A nanobody against a bacterial Rieske domain protein

The surface this nanobody covers is a patch of strands and loops on a bacterial Rieske domain-containing protein, where charged and hydroxyl-bearing side chains lie among valines, prolines and exposed backbone. All structures and binding effects described here are computed predictions, not laboratory measurements.

Target sequence: MSVQFPLTNLLPNRGVAALLPGDVQVAVFRTSDDRVYALSNIDPFSRAAVMSRGIVGDRDGVPVAVSPMHKNAFDLRTGVCVDDPEVSLAVFPVRVDAGMVMVGAP

Starting nanobody: QVQLVESGGGLAQAGGSLRLSCAASGRTSSVDLMAWFRQPPGKEREFVAAGAFDVGITYYADSVKGRFTISRDNAKNTVYLQMNSLKPEDTAVYYCAARPFGSSLTNRDSLYWGQGTQVTVSS

Predicted structure:
């Protein structure tokens, strides 16, 4: 099952929250080069559903989302915490097709 | 499902090298990250290295950075761990792991696991 929304709802360098079936909260990010990424919205350190409000940035060429709670940076491509690789956010399939962002599990 | 089979473990002298292999089969398109973990005697299983090879990214635990290299043989769907400058502290059972979409490395029960291969480093 998947969820979709218009790409225009997701501003460059911003994130939005989306809800997949089964109450799975996903943070969907758009970078300035118009790539999209989907990670868990749950910050693994605080357990709060805040990642969509994180800062989209760059750490030495690595596109990251920075958690608003603890300033941890997560690699947008893999969900792995840059400073602590054993910690990661779940990654979800995402693509853009005909102006729609499509976020899918499995 | 994804099946993982490790090989290449054994005995090494301190300062030596070993190369571990992890052959992956099954629904490998459902995983986005391959990893190595290890369990030293009497300790919890700990992260060693991970690779997202479709995007060309690797990660290493600080204790192995500069000594170990994770890589993939694209032709055979095999992931390697090249272990150089081995220390007695590297003695452990080494496990290959695969992360399906929707899972995290933090939630170890959600990963696919191999059966493990013993690495013993003598001083």
């Amino acid at each position: 099952m998947s969820v979709q929304f218009p790409l225009t709802n997701l501003l460059p360098n911003r994130g939005v929250a989306a809800l997949l079936p089964g109450d799975v909260q996903v943070a969907v990010f758009r970078t300035s080069d118009d790539r999209v990424y989907a990670l868990s919205n749950i910050d693994p350190f605080s357990r709060a559903a805040v990642m969509s409000r994180g800062i989209v940035g760059d750490r030495d060429g690595v596109p990251v989302a920075v958690s608003p709670m603890h300033k941890n940076a997560f690699d947008l491509r893999t969900g792995v915490c840059v400073d602590d690789p054993e910690v990661s956010l779940a990654v979800f399939p995402v693509r853009v097709d005909a102006g729609m962002v499509m976020v899918g599990a499995p | 499902q994804v099946q993982l089979v490790e090989s290449g473990g054994g005995l090494a002298q301190a300062g030596g090298s070993l190369r571990l292999s992890c052959a992956a089969s099954g629904r490998t398109s459902s995983v986005d990250l391959m990893a190595w973990f290890r369990q030293p005697p009497g300790k919890e299983r700990e992260f060693v290295a991970a690779g997202a090879f479709d995007v060309g990214i690797t990660y290493y635990a600080d204790s192995v950075k500069g000594r170990f290299t994770i890589s993939r043989d694209n032709a055979k769907n095999t992931v390697y761990l090249q272990m150089n400058s081995l220390k007695p502290e590297d003695t452990a059972v080494y496990y290959c792991a695969a992360r399906p979409f929707g899972s995290s490395l933090t939630n170890r029960d959600s990963l696919y696991w191999g059966q493990g291969t013993q690495v013993t480093v003598s001083s």

Numbering is sequential along each chain, not by an antibody scheme. In the starting model, the binder's framework F47 rests on target P85 and E86, its CDR2 loop covers the target from D75 to V80, and its CDR3 loop runs along E86 to P93. Each trial is built on and compared with the baseline, the best design so far.

Trial 1 is R99Y, in CDR3. Taken on its own, it appears to disfavor predicted binding strongly. The arginine hydrogen bonds to target S88 and the backbone of T78, and with tyrosine the complex cannot be modelled reliably. A rigid ring with one hydroxyl probably cannot bridge those two sites as a flexible arginine does.

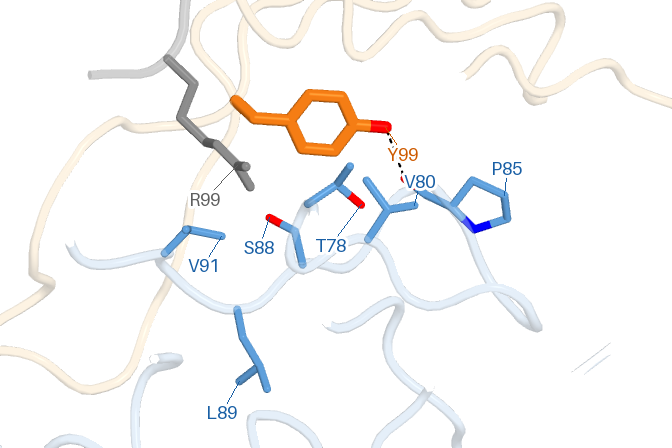
The R99Y site, with the old side chain in gray, the new one in orange, and target residues including T78 and S88 in blue. Throughout, dashed lines are the polar contacts of just the one model drawn; the discussion ignores those that don't recur across predictions.

Trial 2 is I57E, in CDR2, and this variant is about level with the baseline in predicted binding. Like the isoleucine, the glutamate lies against target R77, and it adds a salt bridge, but it also approaches the negative charge of target D75. Attraction and repulsion may cancel. Elsewhere, binder V55 settles against R77, while binder T106 loses its hydrogen bond to the target S88 backbone.

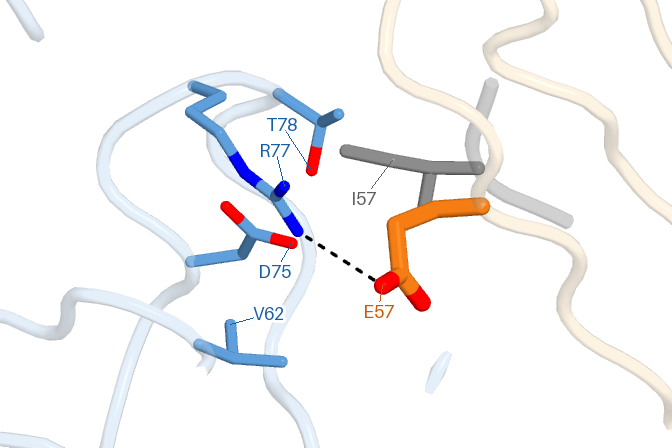
I57E with target D75, R77 and T78.

Trial 3 pairs G102H with R108E, both in CDR3. The predicted verdict is a large loss. In the baseline, the glycine shares a backbone-to-backbone hydrogen bond with target V91, and the arginine forms a salt bridge with target E86. The variant has no dependable binding mode. Crowding near V91 and repulsion from E86 are both plausible, but the trial cannot separate them.

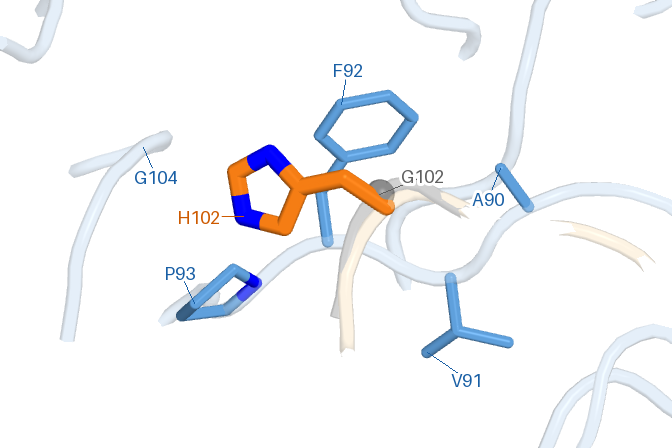
G102H with target A90, V91, F92 and P93.

Trial 4 combines Y59K in CDR2 with T106Y in CDR3. Together they appear to disfavor predicted binding heavily. Binder Y59 hydrogen bonds to target D75 and T78 and lies across T78, V80 and P85, while binder T106 bonds to the target S88 backbone. With both replaced, the nanobody's placement becomes uncertain, and neither mutation can be singled out here.

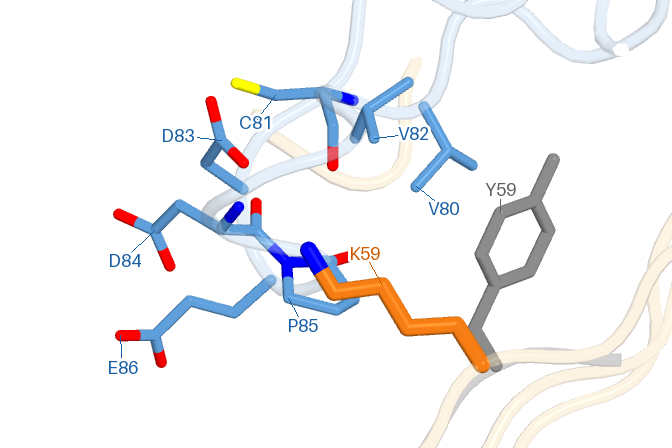
Y59K laid onto the earlier design's pose, with target V80 through E86.

Trial 5 is S103I, in CDR3, and the variant is predicted to bind much as the baseline does. The serine only grazes target L89, A90 and V91, and the isoleucine only grazes A90, so the added hydrophobic surface seems to find little use. Binder T106 trades its bond to the target S88 backbone for contact with V87.

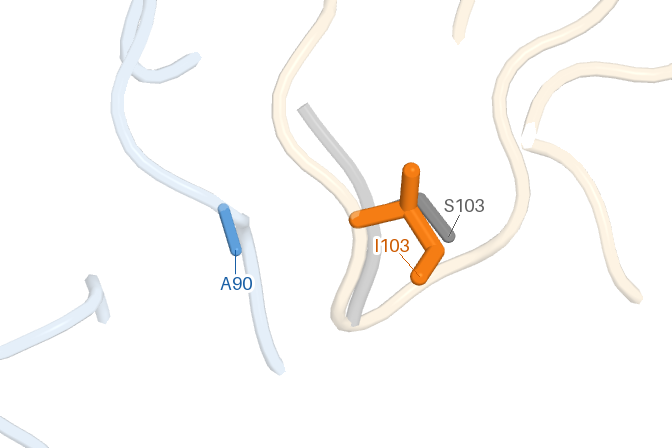
S103I with target A90.

Trial 6 tests G102S, and the computed verdict is a loss. The glycine's backbone hydrogen bond with target V91 gives way to glancing contact with A90, V91 and F92, and neighboring binder F101 comes off V91. Even a small side chain may disturb the close approach of the two backbones.

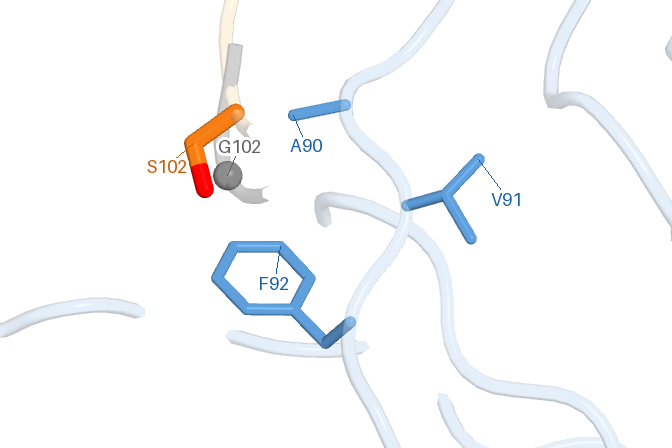
G102S with target A90, V91 and F92.

Trial 7 is L33P, in CDR1. By itself, it appears to weaken predicted binding greatly. The leucine only brushes target V80, yet the proline variant yields no trustworthy complex. So slight a contact hardly explains this. Proline restricts the backbone and lacks an amide hydrogen, so the damage may be to the nanobody's own structure.

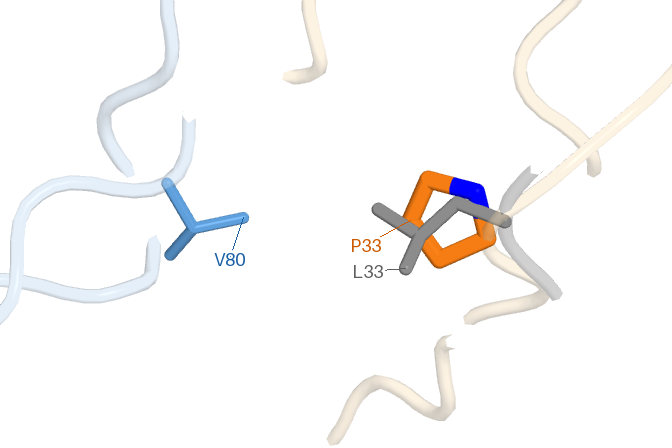
L33P with target V80.

Trial 8 is Y59L, and this variant is predicted to be a far weaker binder than the baseline, with no settled position on the target. Leucine is hydrophobic, but it offers neither the hydroxyl that bonds to target D75 and T78 nor the flat ring that covers V80 and P85. Hydrophobicity alone seems insufficient here.

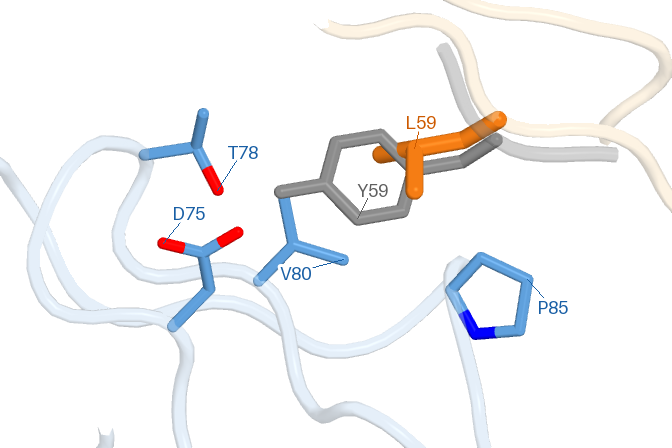
Y59L with target D75, T78, V80 and P85.

Trial 9 takes Y59K alone. The predicted verdict is a large loss, without a reliable complex. Lysine could in principle pair with target D75, but it probably cannot reproduce the tyrosine's combination of hydrogen bonds and ring packing. This mutation would suffice to explain trial 4, leaving the effect of T106Y unknown.

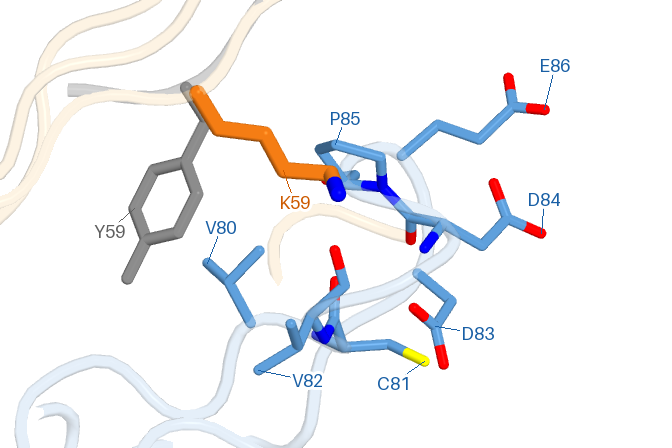
Y59K superposed on the earlier design's pose, with target residues including V80, P85 and E86.

Trial 10 joins D32E in CDR1 with S103N in CDR3. As a pair, they appear to disfavor predicted binding severely. Binder D32 has only marginal contact with target V91, as binder S103 does with L89 through V91. Both changes are chemically mild, yet the variant cannot be placed with confidence. The contacts do not explain the result, and either mutation could be responsible.

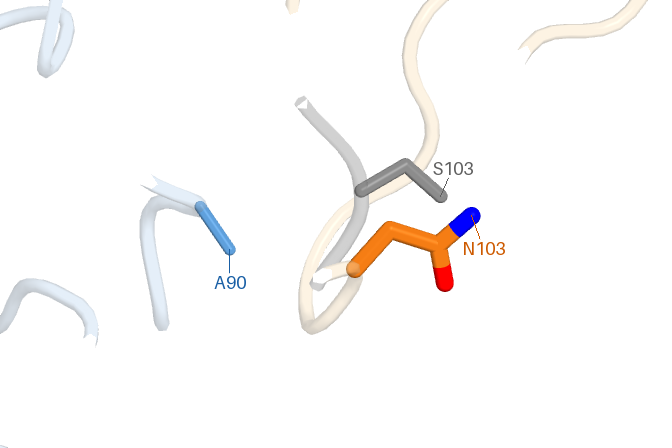
S103N with target A90.

Trial 11 is A52F, in CDR2, and the variant is expected to bind much more weakly than the baseline. The alanine's methyl group just reaches target T78, and with phenylalanine no convincing arrangement emerges. The light contact may mark a tight space with no room for a ring.

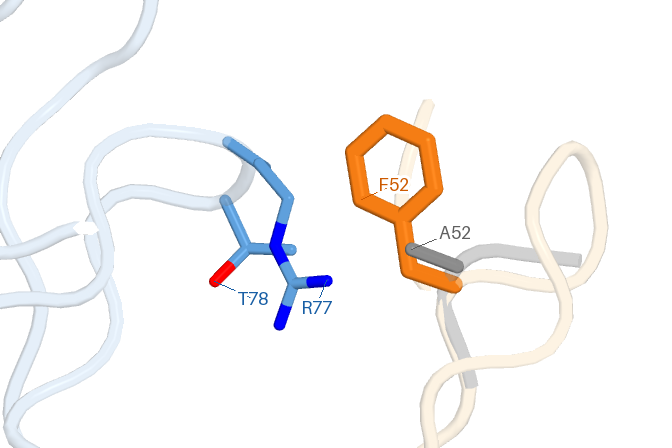
A52F with target R77 and T78.

Trial 12 tests S103M, and the modelled verdict is a loss. Methionine skims target L89, A90 and V91 just as serine does, while binder F101 loses its packing against V91. Since isoleucine is tolerated here, bulk alone is an unlikely cause, though the longer methionine may shift the loop.

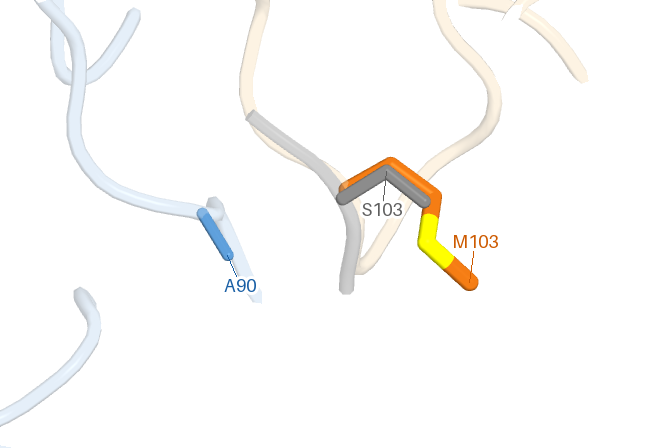
S103M with target A90.

Trial 13 is Y59N. On its own, it appears to reduce predicted binding sharply, and the docking becomes uncertain. Asparagine can hydrogen bond, but is probably too short to reach target D75 and T78 while covering V80 and P85. Alongside leucine and lysine, it suggests that the site needs the tyrosine's reach, ring and hydroxyl in combination.

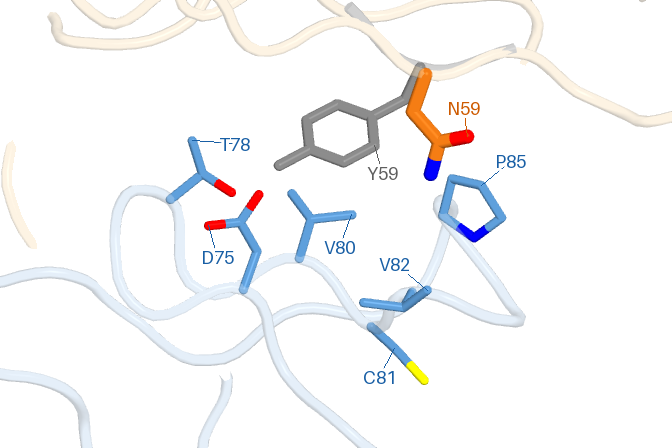
Y59N laid onto the earlier design's pose, with target D75, T78, V80 and P85.

Trial 14 is I57V, and this variant is predicted to be a stronger binder than the baseline. Both side chains rest against target R77, so the contacts do not reveal why. Valine keeps the branched hydrophobic shape with one carbon fewer and may simply fit more easily. I57V is carried forward into the baseline.

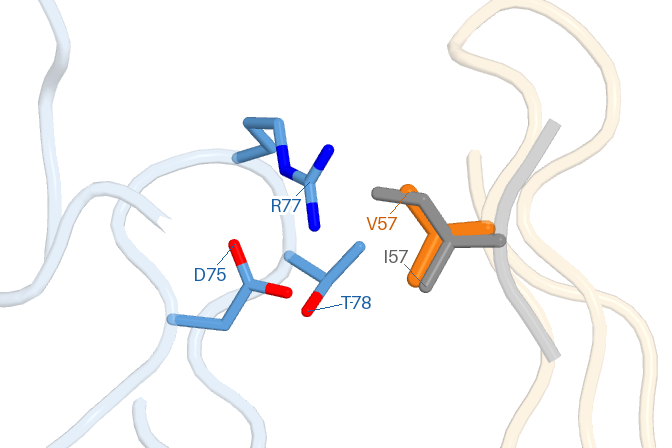
I57V with target D75, R77 and T78.

Trial 15 tests V55L, in CDR2. The predicted verdict is neutral. Valine lightly touches target R77 and T78, whereas the longer leucine packs against R77. Extra contact with a flexible surface arginine may be worth little, and the baseline keeps its valine.

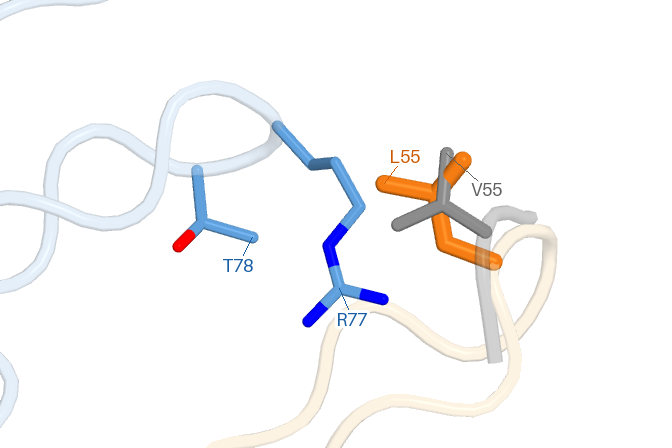
V55L with target R77 and T78.

Trial 16 is V57W. Taken alone, it appears to disfavor predicted binding strongly. Where valine lies against target R77, tryptophan lies on T78 and V80, and binder Y59 loses its hydrogen bonds to D75 and T78 along with its packing on T78. The large indole seems to intrude on the tyrosine's site.

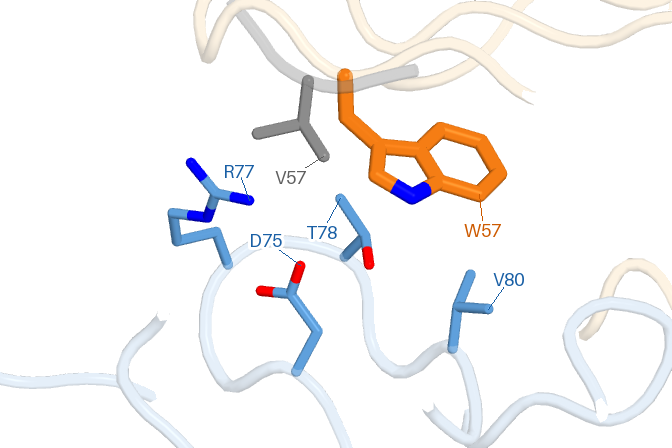
V57W with target D75, R77, T78 and V80.

Trial 17 is F101W, in CDR3, and the variant is essentially no different from the baseline in predicted binding. Either ring covers target V91, F92 and P93. The larger one is accommodated but picks up no new partner, and it is not kept.

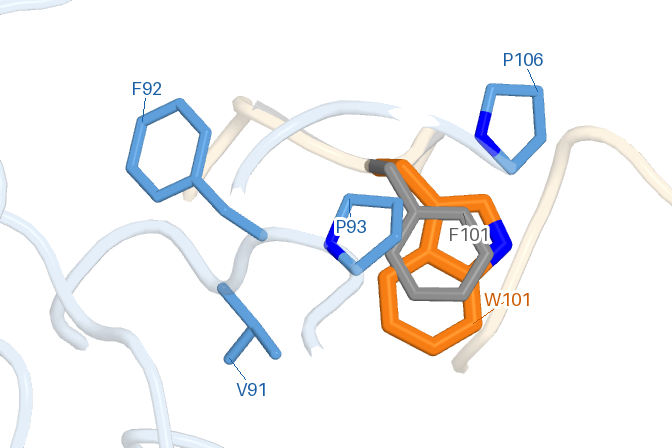
F101W with target V91, F92, P93 and P106.

Trial 18 pairs F101R with T106Q. The predicted verdict is a gain. The arginine gives up the phenylalanine's contacts with target V91, F92 and P93 and lies against target P106. The glutamine keeps the threonine's hydrogen bond to the target S88 backbone and adds packing on V87, perhaps through its longer reach. Binder L105 gains contact with target E86, although binder G102 loses its backbone bond to V91 in this model. Neither mutation can take the credit alone, and both enter the baseline.

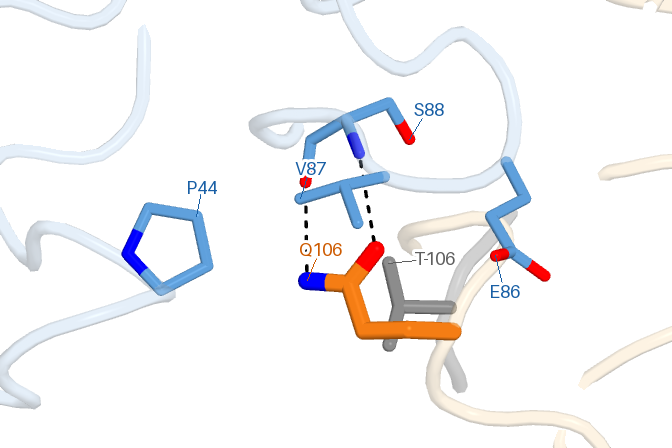
T106Q with target P44, E86, V87 and S88.

Trial 19 is S104A, in CDR3. Taken on its own, it appears to favor predicted binding. The serine grazes target S88 and the alanine grazes S88 and A90, but binder R99 now adds a hydrogen bond to the target L89 backbone. The benefit may therefore be indirect, with alanine letting the loop seat better. S104A is kept.

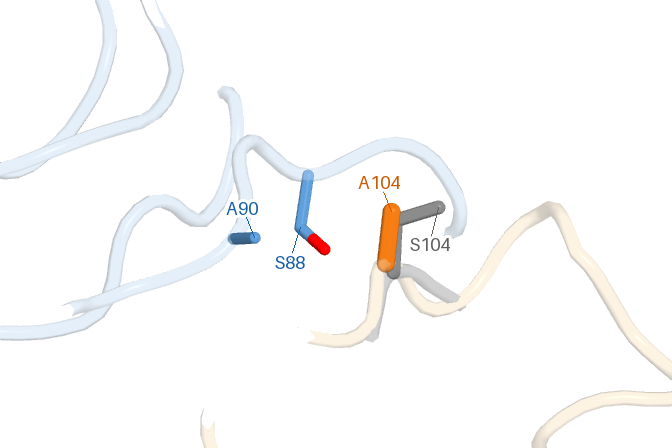
S104A with target S88 and A90.

The best design overall carries I57V, F101R, S104A and T106Q. It is predicted to bind far better than the starting nanobody, and its interface is modelled with confidence. In that model, binder A52 sits against target T78, and the backbone bond between binder G102 and target V91 is present again.

Final sequence: QVQLVESGGGLAQAGGSLRLSCAASGRTSSVDLMAWFRQPPGKEREFVAAGAFDVGVTYYADSVKGRFTISRDNAKNTVYLQMNSLKPEDTAVYYCAARPRGSALQNRDSLYWGQGTQVTVSS

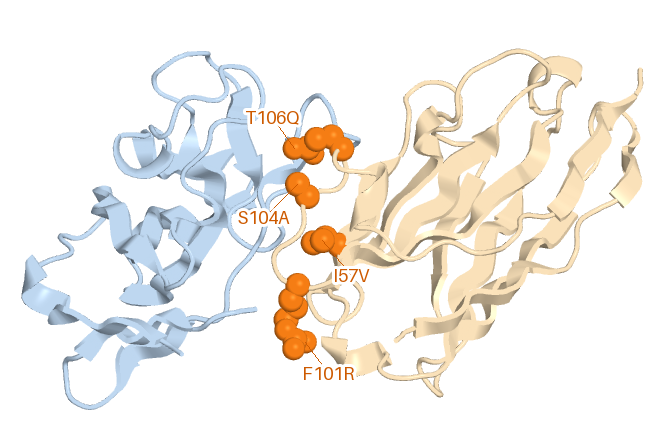
The whole final complex, with the target in pale blue, the binder in pale orange, and side chains that differ from the start as orange spheres.

Against this target, the predictions favor a binder anchored by tyrosine at position 59, bonding to target D75 and T78 while covering V80 and P85, and by arginine at 99, reaching target S88 and the backbones of T78 and L89. They also favor glycine at 102, beside the target V91 backbone. Binder F47, L105 and R108 complete the interface around target P85, E86 and S88 with packing, a backbone hydrogen bond and a salt bridge, although none is tested alone.

Around those anchors, the models prefer compact binder side chains, with alanine at 52 and 104 and valine at 57. Position 101 is more permissive, and arginine there is favored in combination with glutamine at 106. The predictions argue against replacing the anchors, or placing large rings at 52 or 57, proline at 33 or methionine at 103. An added salt bridge or extra packing at target R77 brings no clear predicted benefit, so the favored changes are those that refine the fit while leaving the hydrogen bonds of binder Y59 and R99 intact.